# Point mutations in a nanobody against an Acetobacter type III secretion protein

The target was a type III secretion protein from Acetobacter, or possibly one domain of it.

Target sequence: MTMPAALPPTVQMIQSMHSSHLQLRLPALRRETILRLQACTRLTGKLSDLFPSETFQQPPAAQTACEALASQTSHVIMQAGYRMSALTYWRELAKHVDKHSVTLIDSALGAELRLSAIRLGAQLAGHSPSPLTSPPTSTSPTEPQVLIRTLTDFAHSCLARWHMTLRAEYRPVARLKLPATNLPQAAAGHFDPVILYVAQEITGHV

Starting nanobody, numbered sequentially rather than by an antibody scheme: QVQLVESGGGLVQAGGSLRLSCAASGSISGFYKMGWYRQAPGKQRELVAAINIIGQLEYADSVKGRFTLSRDNAKNTVYLQMNSLKPEDTAVYYCNVLDDRDYWGQGTQVTVSS

The two are predicted to dock like this:
Amino acid sequence: MTMPAALPPTVQMIQSMHSSHLQLRLPALRRETILRLQACTRLTGKLSDLFPSETFQQPPAAQTACEALASQTSHVIMQAGYRMSALTYWRELAKHVDKHSVTLIDSALGAELRLSAIRLGAQLAGHSPSPLTSPPTSTSPTEPQVLIRTLTDFAHSCLARWHMTLRAEYRPVARLKLPATNLPQAAAGHFDPVILYVAQEITGHV
Amino acid sequence: QVQLVESGGGLVQAGGSLRLSCAASGSISGFYKMGWYRQAPGKQRELVAAINIIGQLEYADSVKGRFTLSRDNAKNTVYLQMNSLKPEDTAVYYCNVLDDRDYWGQGTQVTVSS
């Protein structure tokens, strides 16, 4: 889902950033209050006062799918990370066929993520060239908790790699779309193809 | 091994609001899904709202637009804001946390008078 096109740049940034940046600056407020304020167009101007004014400078027009991804909401961008990870680990997801494992994985990550990654991963693995590479680690098929943690960690590593490779003008915007905590170690560069693939899929940018 | 502390229930008139909270603690690996179920007298326990680790939300149709679930991962706490309450929302509300298995709170009574 893209941001509404008619909103001022400051409103778009506040409404699309990861809410943890607002929570950090308003630690006394309840989380649901932060979310309501973030969604409220009338109050966005006051929220923008919490940030340096240069925070809201628009980057130049996007030239790549990875740059276009930076204009998406934090929710879409975080989902993109999980999609990058699930596609990379599609074979490991396919190995967990017992009901307990499927129930736990689907409850944690959503069934559509698992099912679509298995389906699309199989299709992409047959292409030449494939955007997929071997995952950095393998997991035991009998321990779905290990797979969920591995997928989660790698999703964040993919987003750290995505952020690191952006032009300098895009890094501040992209940083606000990710949790306010320190970024994890970035994924290796040979994962750039799956990162680009998912960015293209989400943004339509070629 | 997981302990759940619920709060926020009570008696309210129709059209009113309540906020439930549930804090989870103990030996935990991930808190893969957190949310609320409810059970009215003589009825089966039903899902009210749940959120997973990637932020996907699930609401019962009967509460969509009136109830808002949010999660604070740093505190392992989930909140249910219940607005525009109806007598039909009267039930015991149970916090549910999925980690290695499902864990359940003791329940908190919500009573909506007409």

All structures and effects described here were computed predictions, and none was confirmed by experiment.

## N52K

N52K, in CDR2, was predicted to impair binding severely relative to the starting design. Binder Asn52 had rested against target Ala108 and hydrogen-bonded to its backbone, whereas the mutant could not be placed reliably on the target. Lysine was probably too long to make the same close-range bond, and asparagine was kept.

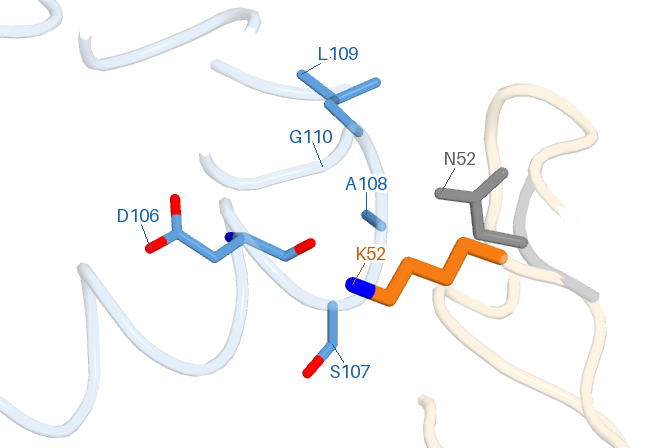
N52K overlaid on the earlier pose, with the old side chain in gray, the new one in orange and target residues Asp106 to Gly110 in blue. In every panel, a dashed line is a polar contact in that particular model; the discussion ignores those that don't recur across predictions.

## D100N

The CDR3 mutation D100N left predicted affinity essentially unchanged and was not adopted. Both aspartate and asparagine only grazed target His100 and Gln145, which suggested that the charge at this peripheral position mattered little.

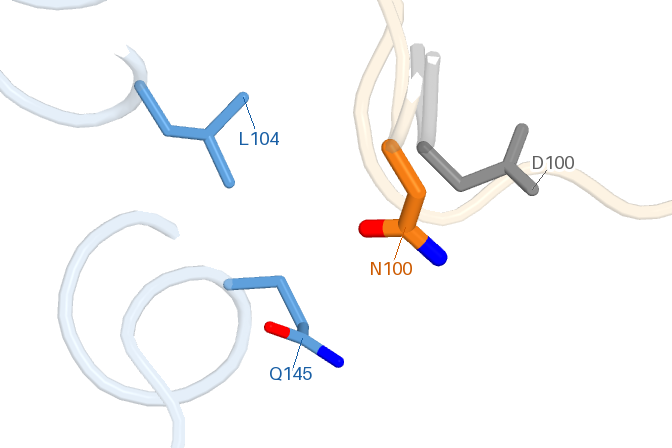
D100N shown with target Leu104 and Gln145.

## N52S

The calculation strongly disfavored N52S, and the starting design remained the running best. No dependable binding mode emerged for the mutant. Serine can donate a hydrogen bond, but its shorter side chain may not have reached the backbone of target Ala108 as the binder's asparagine did.

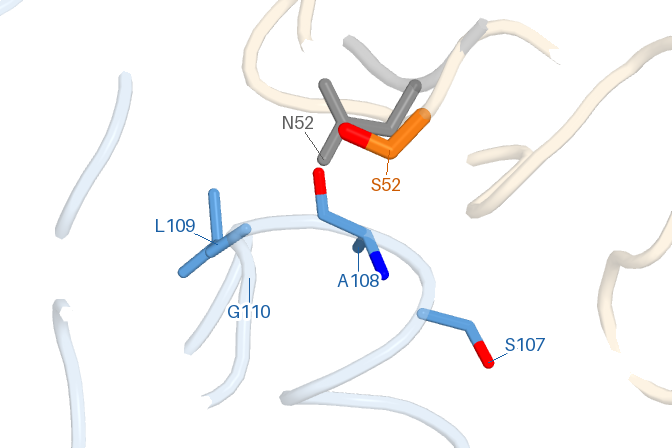
N52S superimposed on the earlier pose beside target Ser107 to Gly110.

## I54N

I54N, in CDR2, was expected to reduce affinity greatly and was discarded. Binder Ile54 had packed against target Tyr82 and Leu109 while its backbone hydrogen-bonded to target Gln79. With asparagine, the arrangement of the complex became uncertain, plausibly because a polar amide was a poor partner for these aromatic and aliphatic side chains.

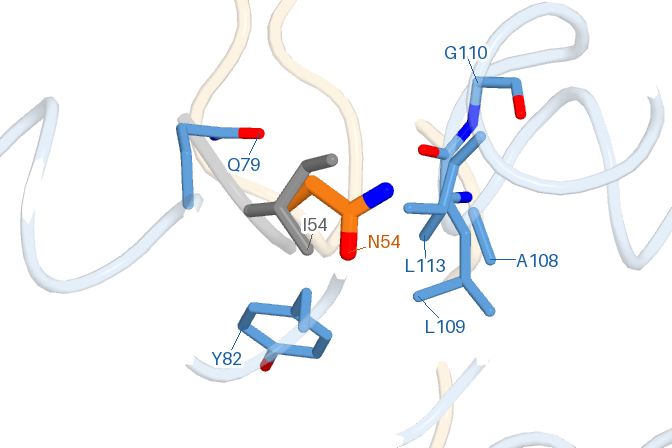
I54N overlaid on the earlier pose, with target residues including Gln79, Tyr82 and Leu109.

## G30R

G30R, in CDR1, was predicted to improve binding and was carried forward. Binder Gly30 had made no consistent contact with the target. The new arginine lay near target Arg149, a pairing of like charges that would ordinarily repel, and binder Ile53 lost its packing against target Leu109. These contacts did not explain the gain.

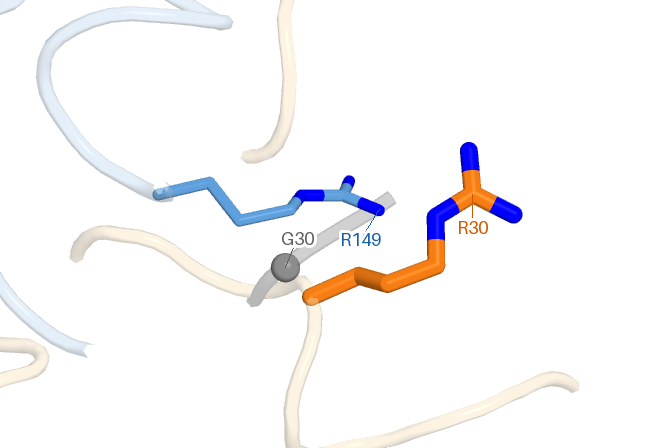
G30R shown with target Arg149.

## I54M

Introduced into the G30R design, I54M was heavily disfavored by the calculation and was dropped. Isoleucine had fitted against target Tyr82 and Leu109, but the methionine mutant had no well-defined position on the target. Because methionine is also nonpolar, hydrophobicity alone appeared insufficient. Together with I54N, this pointed to a need for the compact, branched shape of isoleucine.

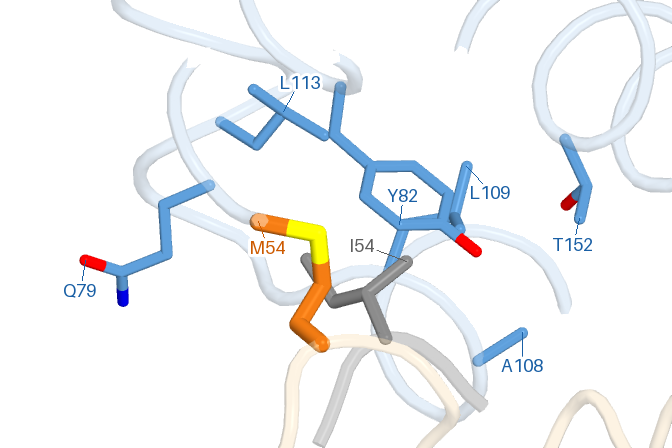
I54M among target residues including Tyr82, Leu109 and Leu113.

## Y32P

A large loss of affinity was predicted for the CDR1 mutation Y32P, so the running best was unchanged. The ring of binder Tyr32 had spanned helical residues from two stretches of the target, Leu104 and Ala108 in one and Gln145 and Ile148 in the other. The mutant gave no trustworthy complex. Proline removed that broad packing surface and may also have distorted the loop.

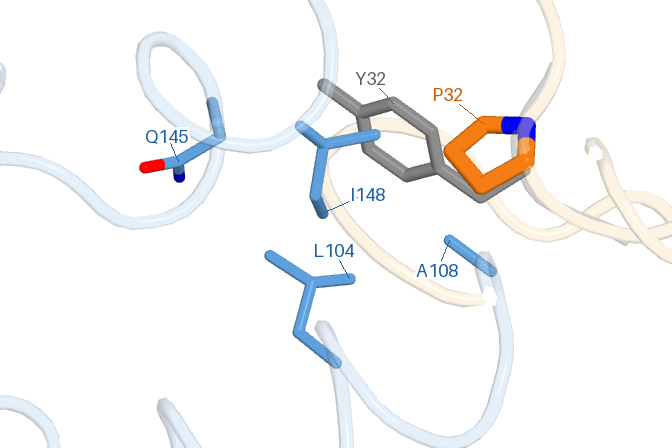
Y32P laid onto the earlier pose with target Leu104, Ala108, Gln145 and Ile148.

## Y32W

Y32W was predicted to impair binding sharply and was set aside. Although tryptophan preserved aromatic character, the nanobody could no longer be positioned with confidence. The space that tyrosine had occupied against target Leu104, Ala108, Gln145 and Ile148 may have been too narrow for a fused double ring.

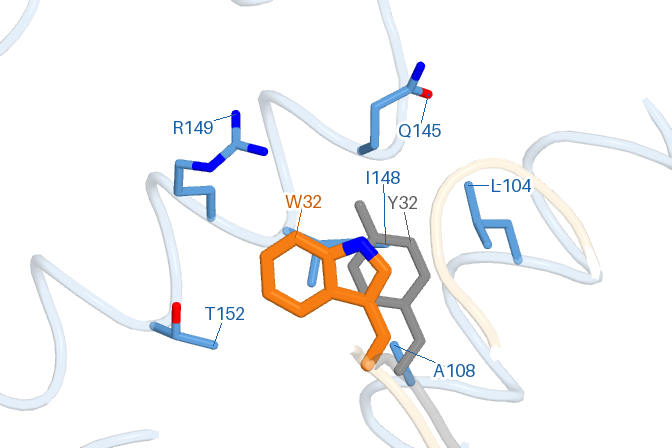
Y32W with target residues including Leu104, Ala108, Ile148 and Arg149.

## G55E

G55E, in CDR2, was expected to enhance affinity, and it joined G30R in the running best. Binder residue 55 made only marginal contact with target His75, whether as glycine or as glutamate. The mutation added a negative charge and may have stiffened the loop, but no new contact accounted for the result.

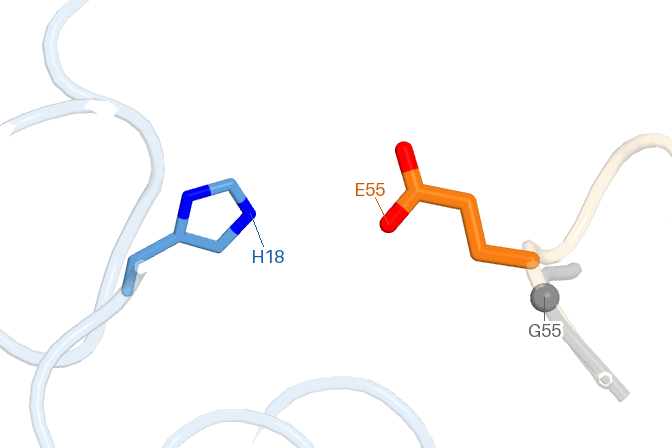
G55E shown with target His18.

## Q56S

Compared with the design carrying G30R and G55E, the CDR2 mutant Q56S was disfavored by the calculation and was not retained. Binder Gln56 had brushed target Gln79, Leu109 and Gly110, while serine kept only the faint contact with Gln79. The longer side chain may therefore have contributed by covering the edge of the site.

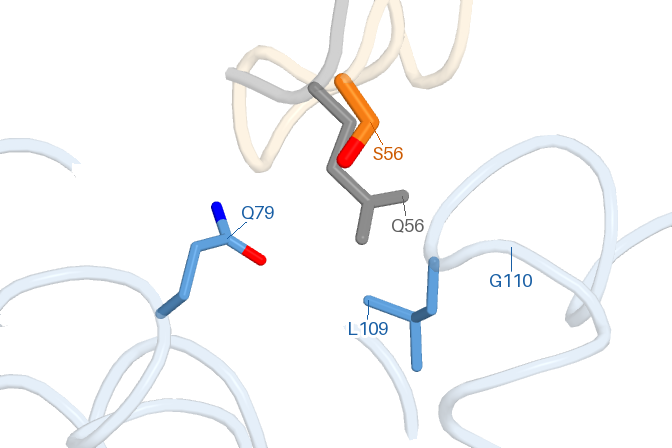
Q56S beside target Gln79, Leu109 and Gly110.

## I53V

Shortening a CDR2 side chain through I53V was expected to reduce affinity, and isoleucine stayed. Valine preserved both the packing against target Ala108 and the hydrogen bond between their backbones, and it added contact with target Thr152. The contacts thus offered no clear explanation, although a side chain with one carbon fewer might have buried less nonpolar surface.

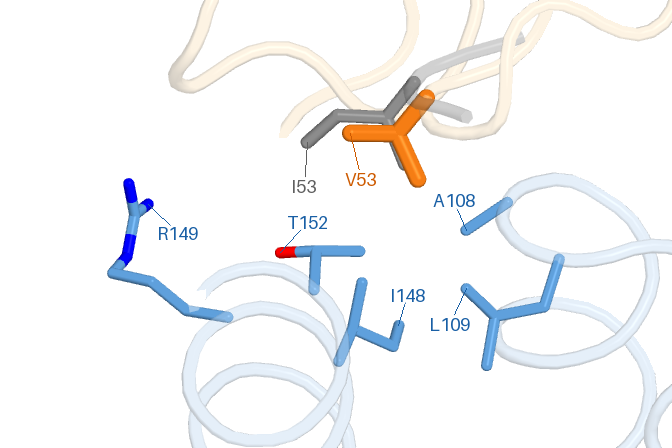
I53V with target residues including Ala108, Ile148 and Thr152.

## N52W

N52W was strongly disfavored by the calculation and was not pursued. Where asparagine had bonded to the backbone of target Ala108, tryptophan yielded no reliable interface. Its bulky ring was probably hard to accommodate so close to the target's main chain.

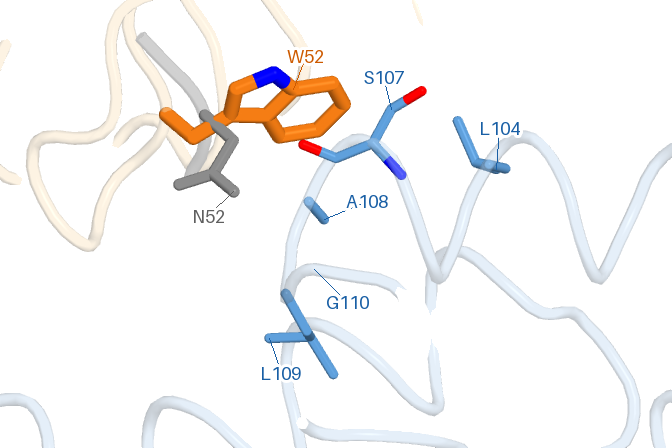
N52W superimposed on the earlier pose near target Leu104 and Ser107 to Gly110.

## N52G

Removing the side chain with N52G was predicted to impair binding greatly, and binder Asn52 was again retained. The mutant's placement was uncertain. Glycine could supply neither the side-chain hydrogen bond to target Ala108 nor the same packing, so avoiding bulk did not seem to be enough at this position.

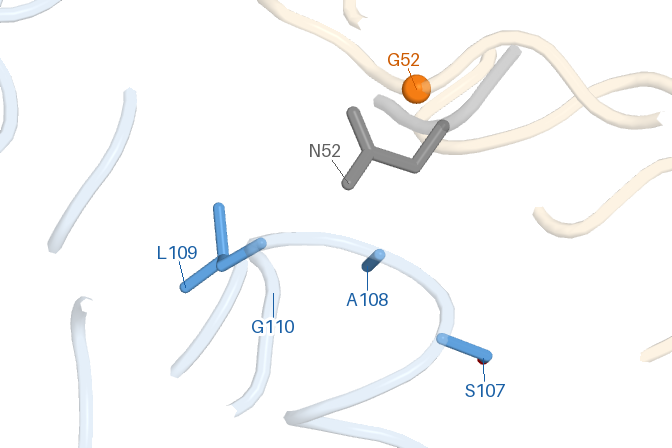
N52G overlaid on the earlier pose beside target Ser107 to Gly110.

## Y32F

The calculation favored Y32F, which was added to G30R and G55E in the running best. Phenylalanine kept the packing against target Leu104, Ala108, Gln145 and Ile148 and extended it to Arg149. Binder Ile53 also gained contact with target Thr152, though it lost its backbone hydrogen bond to target Ala108.

Taken with the proline and tryptophan mutants, this suggested that the site suited a single six-membered aromatic ring. The tyrosine hydroxyl appeared dispensable, and its removal may have let the ring settle more closely against a largely nonpolar surface.

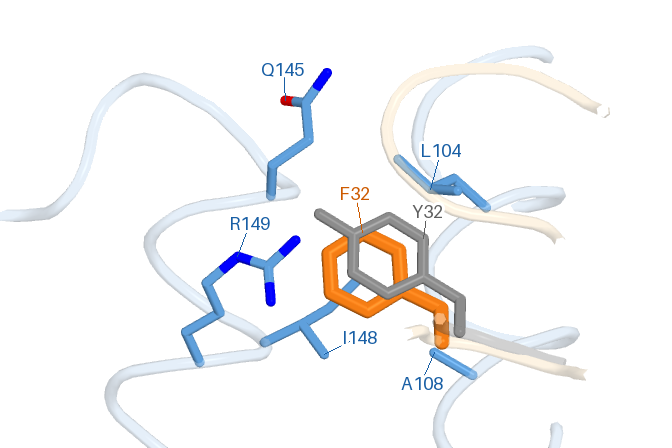
Y32F with target Leu104, Ala108, Gln145, Ile148 and Arg149.

## N52F

In the design carrying those three mutations, N52F was expected to reduce affinity drastically and was rejected. No convincing complex was obtained. The phenyl ring added bulk and could not replace the hydrogen bond to the backbone of target Ala108. Like the other substitutions of binder Asn52, it implied that both the size and the polar amide of asparagine mattered.

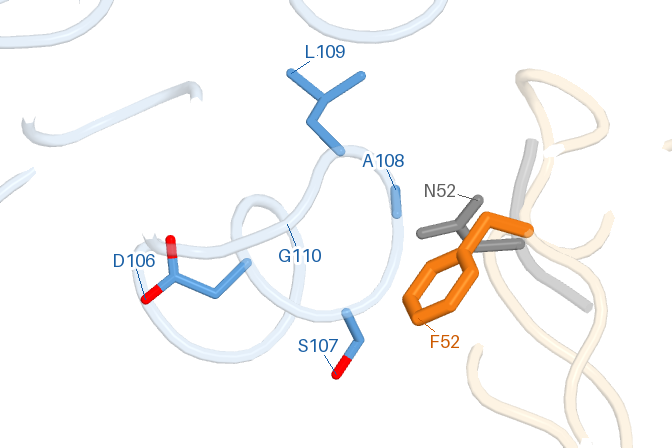
N52F laid onto the earlier pose with target Asp106 to Gly110.

## The design combining G30R, Y32F and G55E

The best design overall carried G30R, Y32F and G55E. Together they were predicted to improve binding greatly over the starting nanobody, and the interface was modelled with confidence.

Final sequence: QVQLVESGGGLVQAGGSLRLSCAASGSISRFFKMGWYRQAPGKQRELVAAINIIEQLEYADSVKGRFTLSRDNAKNTVYLQMNSLKPEDTAVYYCNVLDDRDYWGQGTQVTVSS

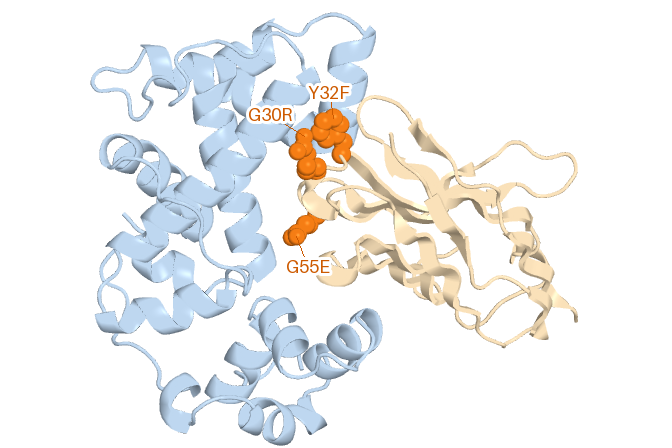
The whole final complex, with the target in pale blue, the binder in pale orange and the side chains introduced by G30R, Y32F and G55E as orange spheres.

In this model, target Arg149 packed against binder Phe32, hydrogen-bonded to the backbone of binder Arg30 and formed a salt bridge with binder Asp99. The latter two interactions could not be assigned to any single mutation. Binder Lys33 and Leu98 still lay against target Ser107 and Leu104, respectively. From the nanobody framework, Arg19 formed a salt bridge and Ser70 a hydrogen bond with target Glu32. Binder positions 19, 33, 70, 98 and 99 were never varied, so their importance remained untested.

## What the predictions favored

The predictions favored a binder that fitted closely around target Ala108 and Leu109, with binder positions 32 and 52 to 54 carrying the interface. Position 32 was best served by phenylalanine, packed between target Leu104 and Ile148. Position 52 called for asparagine, whose side chain reached the target backbone. Isoleucine was preferred at position 53 and especially at 54, where it met target Tyr82 and Leu109. Around this core, the calculation favored arginine at 30, glutamate at 55 and glutamine at 56, for reasons that the contacts left largely open.

The changes to avoid most were replacement of binder Asn52, whether by smaller, aromatic or positively charged residues, proline or tryptophan at 32, and a polar or unbranched side chain at 54. Shortening the side chain at 53 or 56 carried a smaller but clear predicted cost.